# Reading the interface between a minibinder and a CBS domain

The starting design is a 72-residue minibinder that sets two helices against its target, a CBS domain from Heliobacteriaceae. All structures and effects on binding described here are computed, and none has been tested experimentally.

Target sequence: MTASEIMSREVYTVYPDTPVADVVKLMIEKRISGVPVISRQGDVIGIISEGDLLFKDKDLRYPSFISLLGGMIYLESPKRFAEEFRKSIALRAEEIMTGDVITVEEEARVSEMAGLMTEQQVNRLPVLRNGKLVGIVTRADILRALVTDFE

Starting design: SQEEENRAEMEKIYNEFLRILSEKLQKAINSGDYEDWSAFWRFFYQGGFIYLDYYDTGDIEEARRRFDELVQ

Predicted structure:
């Protein structure tokens, strides 16, 4: 089984200049945890995950527990919270996205994608054809494919 | 007096928000589960939009209504 056989073809995406407010609303409304960022030409140039939305510094595993606590400090005032929240959601997708996107081709095997998700610690893989986004594979898609393979 | 009442009510809503947010954060830290982290960030952003909209509109009744709906 390959990526093209198991992937979701309805992929929600954003552009680099999409406001974070709109990215968050999309992720909440569609109940998705990661959104590819695409150029006007359809090239995948980044991905935004829930971690990207909470934390500025992507160098720290477990998004800097200190940064979370620091964020909680200015939650003491609803007015200050609203002020900081406004600044946060006014950023653009390209300012918070992960630029090193792990992608696969349509011919990628289920075992290869499962290995990539584990090795790279990612929950989804954009699927490309000729450098253009054609689908997305999630952990759920992998699990579903494995159940089907027993048949 | 109306402004003072609205401020007091918003502070009550905010304190409840912080309590629930803290509970969700602690749960996510303890479990390490992606689902618990997802619940935390979703509550954070949904609450954030409530407070942002309140400071844009001054509508305390709408803020209370939306917050009560969020925590159901």
């Amino acid at each position: 089984m390959t990526a093209s056989e198991i992937m979701s073809r309805e992929v929600y995406t954003v552009y680099p200049d999409t406001p974070v407010a709109d990215v968050v609303k999309l992720m909440i409304e569609k109940r998705i945890s990661g959104v590819p960022v695409i150029s006007r030409q359809g090239d995948v140039i980044g991905i935004i995950s829930e971690g990207d939305l909470l934390f500025k510094d992507k160098d720290l595993r477990y998004p800097s527990f200190i940064s979370l606590l620091g964020g909680m400090i200015y939650l003491e005032s609803p007015k200050r919270f609203a002020e900081e929240f406004r600044k946060s959601i006014a950023l653009r997708a390209e300012e918070i996205m992960t630029g090193d996107v792990i992608t696969v081709e349509e011919e990628a095997r289920v075992s290869e994608m499962a290995g990539l998700m584990t090795e790279q610690q990612v929950n989804r893989l954009p699927v490309l054809r000729n450098g253009k986004l054609v689908g997305i594979v999630t952990r759920a898609d992998i699990l579903r494919a494995l159940v089907t393979d027993f048949e | 007096s109306q402004e003072e009442e609205n401020r007091a009510e918003m502070e009550k809503i905010y304190n409840e928000f912080l309590r629930i947010l803290s509970e969700k954060l602690q749960k996510a830290i303890n479990s390490g589960d992606y689902e618990d982290w997802s619940a935390f960030w979703r509550f954070f952003y949904q609450g954030g939009f409530i407070y942002l909209d309140y400071y844009d509109t001054g509508d305390i009744e709408e803020a209370r209504r939306r917050f009560d709906e969020l925590v159901q």

The binder's second helix supplies most of the interface. Its Trp41, Phe44, Tyr45 and Phe49 cover a hydrophobic surface that includes target Val24, Leu53, Leu54, Phe85 and Ile89, while its Arg42 and Asp56 form salt bridges with target Glu50 and Arg86. From the first helix, binder Met10, Tyr14 and Phe17 meet the target around Pro78 and Phe81.

Every replacement is in the binder, and each variant is compared with the reference, the best design so far.

## The central surface and its borders

The first variant changes Tyr14 to Leu, Arg42 to Tyr and Tyr45 to Met, and ranks far worse. The original residues all hydrogen-bond to the target backbone: Tyr14 at target Glu76, Arg42 at target Met27 and Ile32, and Tyr45 at target Leu53. Losing these bonds may matter, but the variant cannot be placed reliably on the target, so its contacts are unknown.

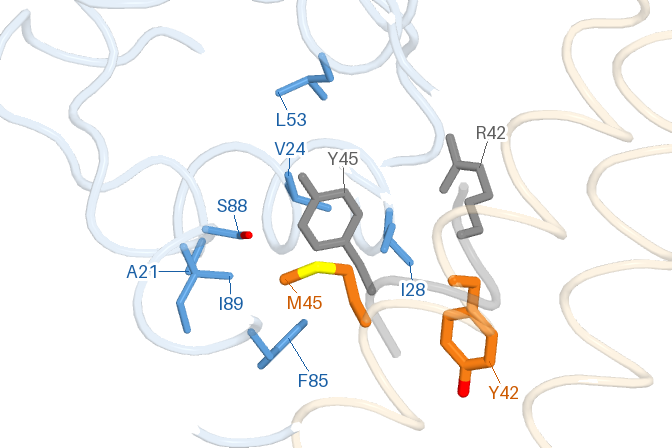
Tyr45 to Met and Arg42 to Tyr, with old side chains gray, new ones orange, and target residues including Val24, Leu53 and Phe85 blue. In every panel, a dashed line is a polar contact in that particular model; the description keeps to bonds found in a majority of the models.

Changing Phe49 to Leu and Tyr55 to Ile weakens the modelled interaction. Phe49 spans target Ala21, Val24, Lys25, Phe85 and Ile89, whereas leucine keeps only Phe85. Ile55 gives up the tyrosine's hydrogen bond to the backbone of target Lys79. Either loss could be responsible.

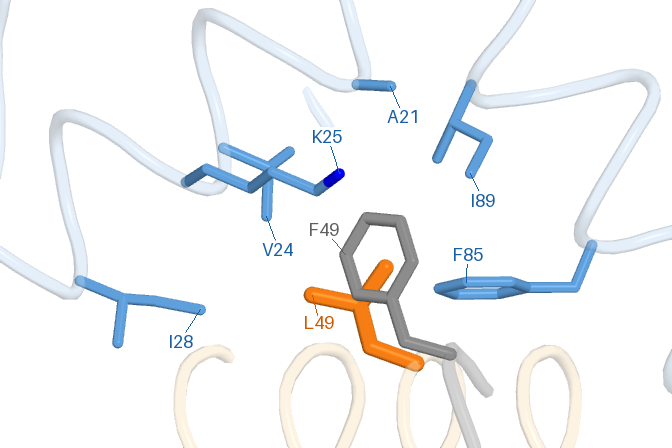
Phe49 to Leu among target Ala21, Lys25, Phe85 and Ile89.

Together, Leu25 to Val, Tyr34 to Glu and Gln46 to Ile rank better, and all are carried forward. Glu34 hydrogen-bonds to target Asn123, which tyrosine only grazes, and Ile46 offers target Ile28 a nonpolar neighbour. Binder position 25 has no lasting contact either way. The gains may outweigh binder Arg42 losing its bonds to target Glu50 and Ile32, though no single replacement can be credited.

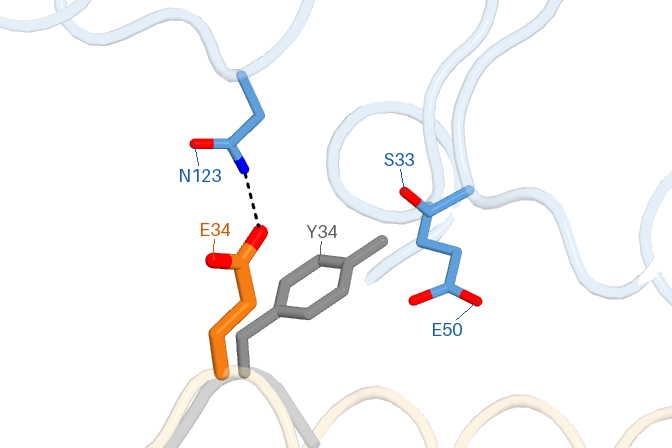
Tyr34 to Glu beside target Ser33, Glu50 and Asn123.

Pairing Trp37 to Lys with Phe49 to Gln is predicted to be very damaging. Lys37 rests against target Phe55, but polar Gln49 only brushes target Phe85 and Ile89, probably leaving that hydrophobic patch poorly covered.

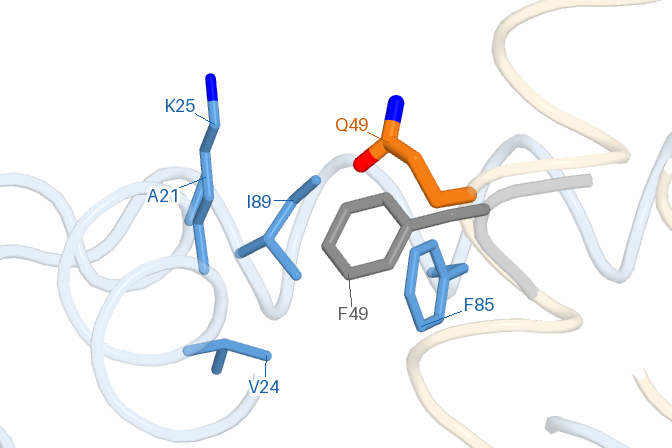
Phe49 to Gln near target Phe85 and Ile89.

## Along the target's Pro78 to Ile89 helix

A variant with Tyr14 to Phe, Leu21 to Phe and Phe40 to Gly is inferior by the score. Phe14 still lies against target Ser77, Pro78 and Phe81, and Phe21 reaches target Met72, so the contacts do not explain the drop. One possibility is that flexible glycine destabilizes the binder's second helix.

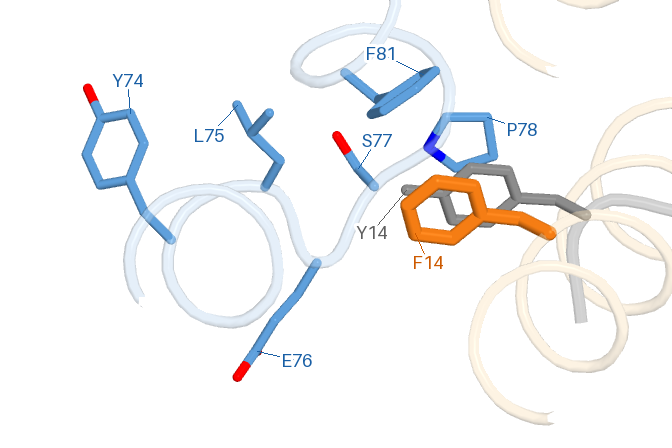
Tyr14 to Phe beside target Glu76, Ser77, Pro78 and Phe81.

With Phe17 to Val, Arg19 to Leu and Asp56 to Gln, the modelled interaction gets much weaker. Valine falls short of target Phe81, and neutral glutamine loses the salt bridge to target Arg86. These are likelier causes than binder position 19, which has no regular target partner.

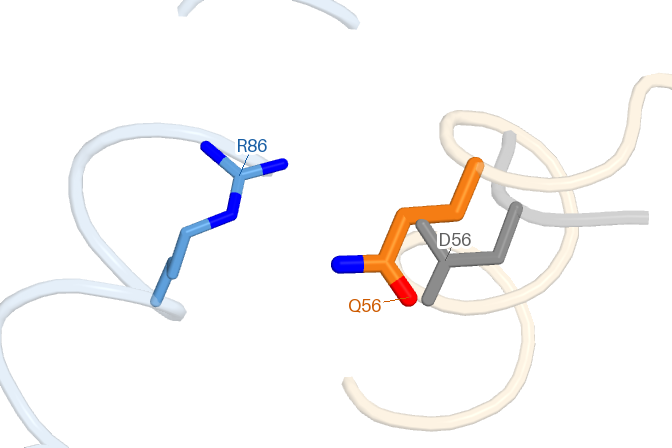
Asp56 to Gln with target Arg86.

Combining Phe40 to Ser, Ile46 to Leu and Phe49 to Val ranks far worse. Ser40 meets target Phe65 and Leu46 stays on target Ile28, but Val49 loses target Ala21, Lys25 and Ile89. Valine seems too short to span the patch.

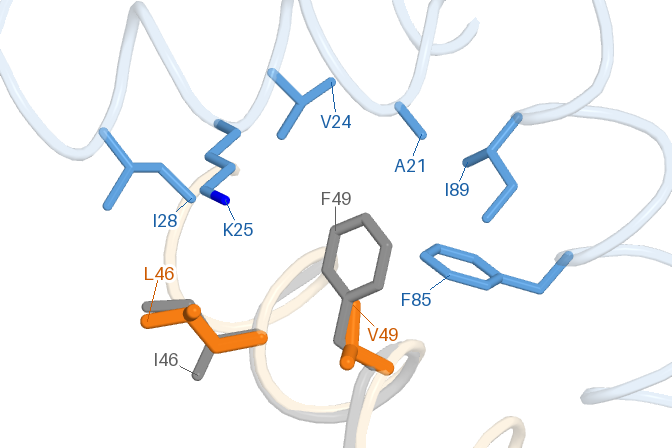
Phe49 to Val and Ile46 to Leu near target Ile28, Phe85 and Ile89.

## Around target Glu50, Phe81 and Arg86

Trp41 to Phe, made alone, is predicted to be advantageous and enters the reference. The smaller ring keeps target Val24, Met27, Glu50 and Leu53 and adds Leu54, which tryptophan does not engage in the preceding reference. Phenylalanine appears to fit this largely nonpolar site more comfortably.

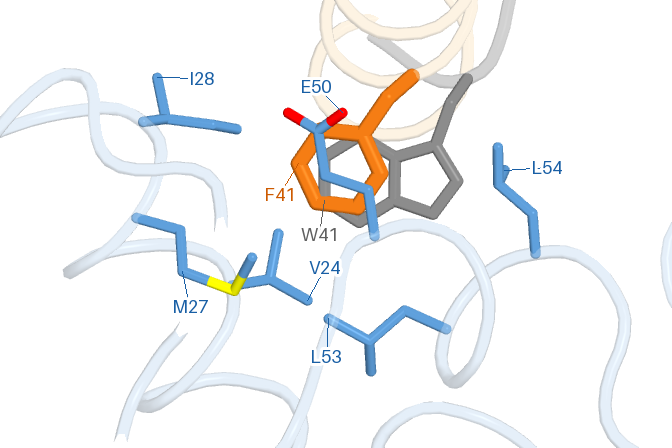
Trp41 to Phe among target Val24, Met27, Glu50, Leu53 and Leu54.

Asp56 to Glu is predicted to be tolerated, ranking about the same, and is not kept. The salt bridge with target Arg86 fades to a marginal contact, but a nearby negative charge may be enough.

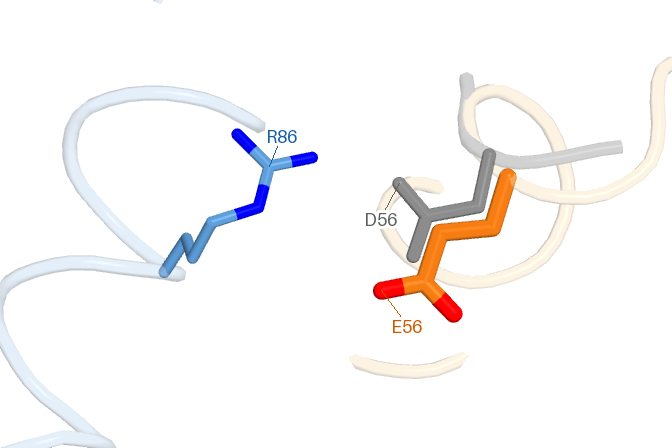
Asp56 to Glu with target Arg86.

The next variant, Arg42 to Asp, Gly48 to Tyr and Tyr55 to Glu, is far inferior by the score. Asp42 puts a negative charge near target Glu50, and Glu55 abandons target Pro78, Lys79 and Ala82. Tyr48 settles on target Phe81 and Phe85, but binder Tyr14 and Phe17 lose touch with the former. Repulsion, lost packing and crowding could all contribute.

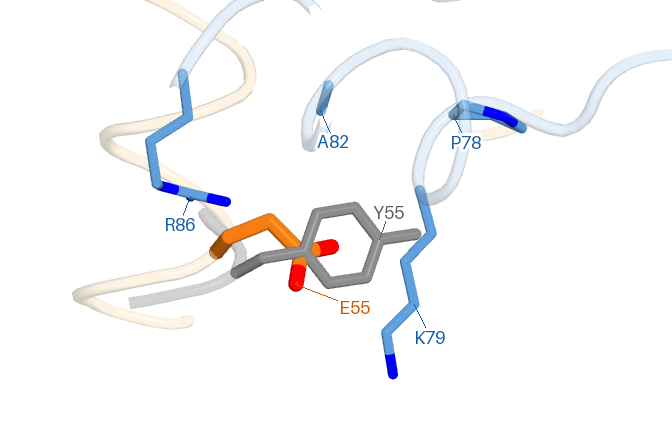
Tyr55 to Glu near target Pro78, Lys79, Ala82 and Arg86.

Changing Val25 to Leu and Tyr51 to Ile strengthens the modelled interaction, and both are carried forward. The restored leucine lies against target Leu68, where valine only skims target Leu69. Ile51 keeps the contact with target Phe81, while binder Leu21 and Leu52 gain target Ile73 and Ala82, respectively. The pair may let both helices seat more closely.

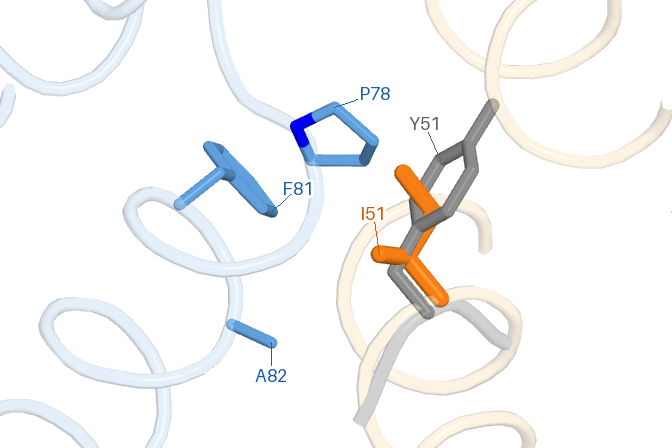
Tyr51 to Ile beside target Pro78, Phe81 and Ala82.

Glu34 to Pro, Phe41 to Arg and Tyr55 to Gln together rank far worse. Arg41 gains a salt bridge with target Glu50 but loses the surrounding hydrophobic contacts, apparently a poor exchange. Gln55 also lacks the hydrogen bond to target Lys79, and Pro34 makes no lasting contact.

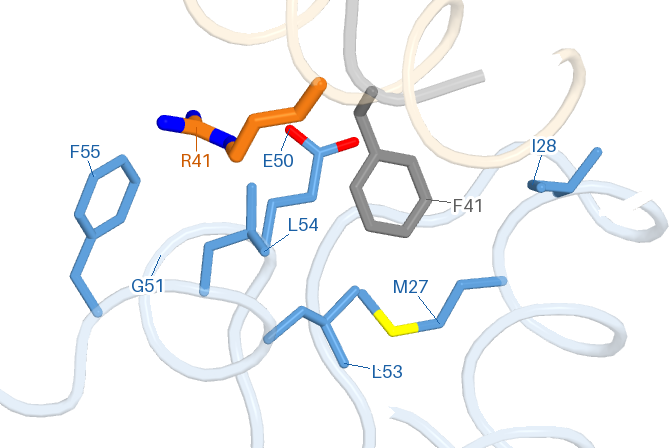
Phe41 to Arg near target Met27, Glu50, Leu53 and Leu54.

## The patch by target Phe85 and the outer positions

The modelled interaction gets much weaker with Ile46 to Tyr and Phe49 to Ile. Tyr46 still meets target Ile28, but Ile49 holds only target Phe85. Binder Tyr45 also loses its hydrogen bond to target Leu53, suggesting that the disturbance spreads along the helix.

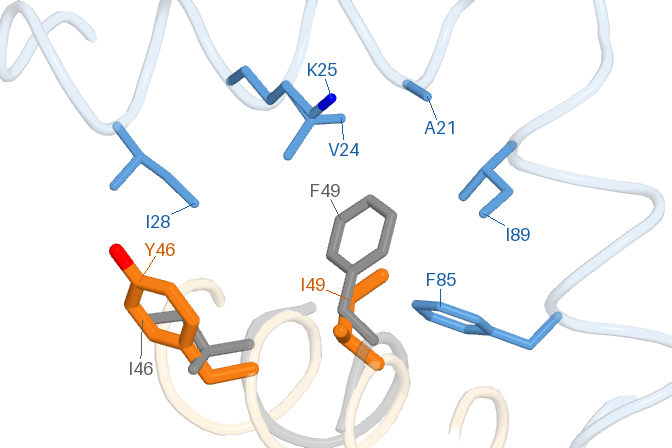
Phe49 to Ile and Ile46 to Tyr near target Lys25, Ile28 and Phe85.

Changing Glu5 to Ala, Asn6 to Asp and Ser22 to Gly leaves the ranking essentially unchanged, and the reference stands. None of these first-helix positions engages the target consistently before or after, which probably explains the tolerance.

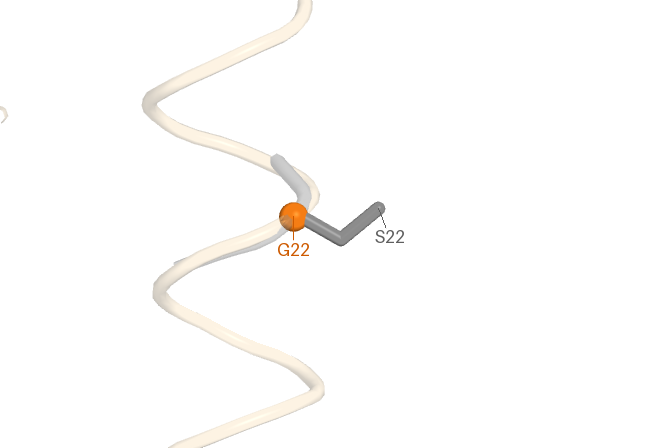
Ser22 to Gly, with no target residue close enough to draw.

A variant carrying Met10 to Lys, Glu34 to Leu and Asp56 to Trp ranks worse. Lys10 loses the methionine's contact with target Pro78, and Trp56 leans on target Arg86 without a salt bridge. Binder position 34 remains only loosely in touch with target Asn123, so the other changes are the more visible candidates.

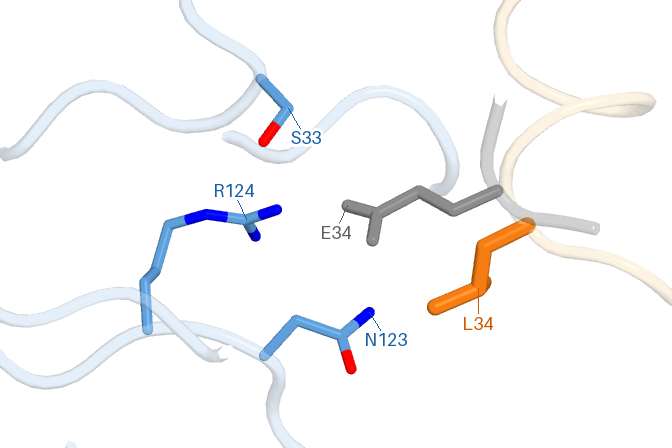
Glu34 to Leu beside target Ser33, Asn123 and Arg124.

On its own, Phe49 to Ile is predicted to be damaging. Isoleucine keeps target Phe85 but loses target Ala21, Lys25 and Ile89. Because this variant isolates the position, it is the clearest sign that the ring's reach matters beyond simple hydrophobicity. The drop is smaller than with Tyr46 alongside, suggesting that replacement adds its own cost.

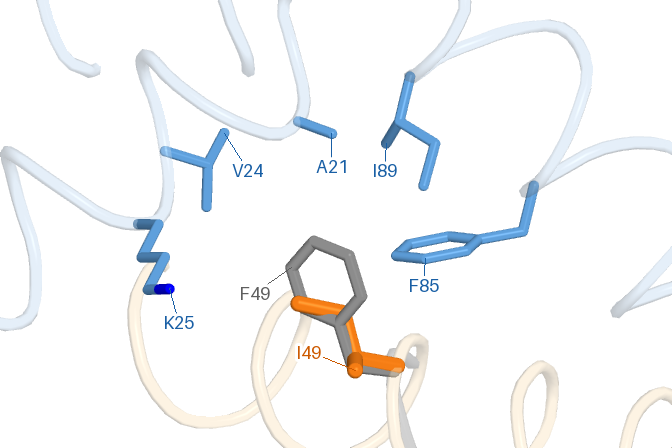
Phe49 to Ile among target Ala21, Lys25, Phe85 and Ile89.

Leu25 to Arg with Phe49 to Arg is far inferior by the score. Arg25 leaves target Leu68, Arg49 only grazes the patch that phenylalanine covers, and binder Tyr45 detaches from target Leu53. Charged side chains seem ill suited to these nonpolar surfaces.

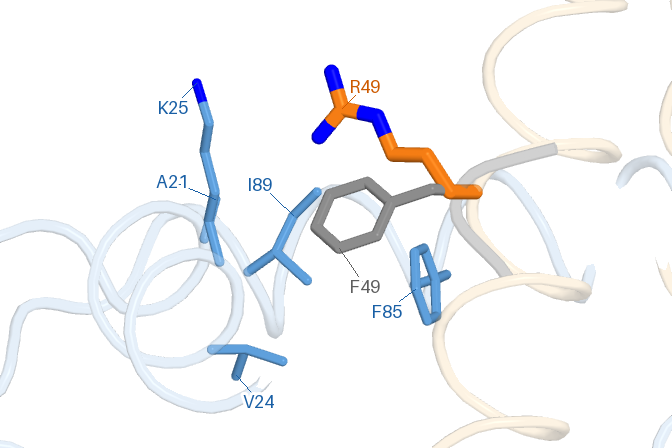
Phe49 to Arg near target Ala21, Phe85 and Ile89.

## The whole interface

The best design overall carries Tyr34 to Glu, Trp41 to Phe, Gln46 to Ile and Tyr51 to Ile, with position 25 back at leucine. It ranks far better than the start, and its interface is predicted with confidence.

Final design: SQEEENRAEMEKIYNEFLRILSEKLQKAINSGDEEDWSAFFRFFYIGGFIILDYYDTGDIEEARRRFDELVQ

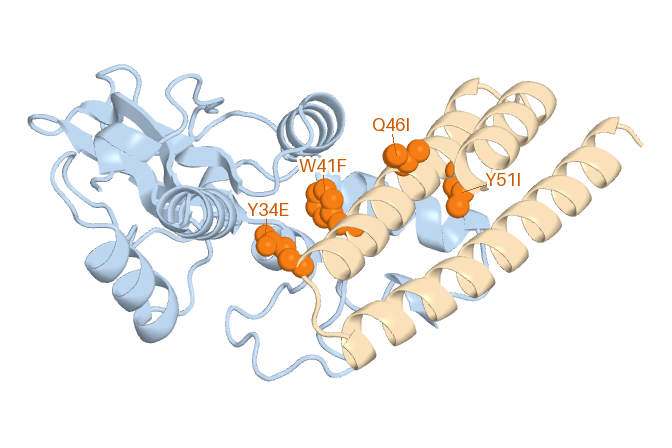
The final complex, with the target pale blue, the binder pale orange and side chains that differ from the start as orange spheres.

Against this target, the predictions favor a binder helix with an aromatic, hydrophobic face. The firmest evidence is for phenylalanine at binder position 49, spanning target Ala21, Lys25, Phe85 and Ile89, and for phenylalanine over tryptophan at position 41.

Combined variants give less direct support for binder Tyr45 and Tyr55, which pair ring packing with hydrogen bonds to the target backbone, and for binder Tyr14 and Phe17 against target Phe81. They also favor aliphatic residues at binder positions 25, 46 and 51, and possibly glutamate at 34. Either acidic residue serves at binder position 56, opposite target Arg86.

The predictions argue against aliphatic, polar or charged substitutes for binder Phe49. More tentatively, they disfavor arginine at binder positions 25 and 41, a bulky residue at 48, and an acid at 42 beside target Glu50.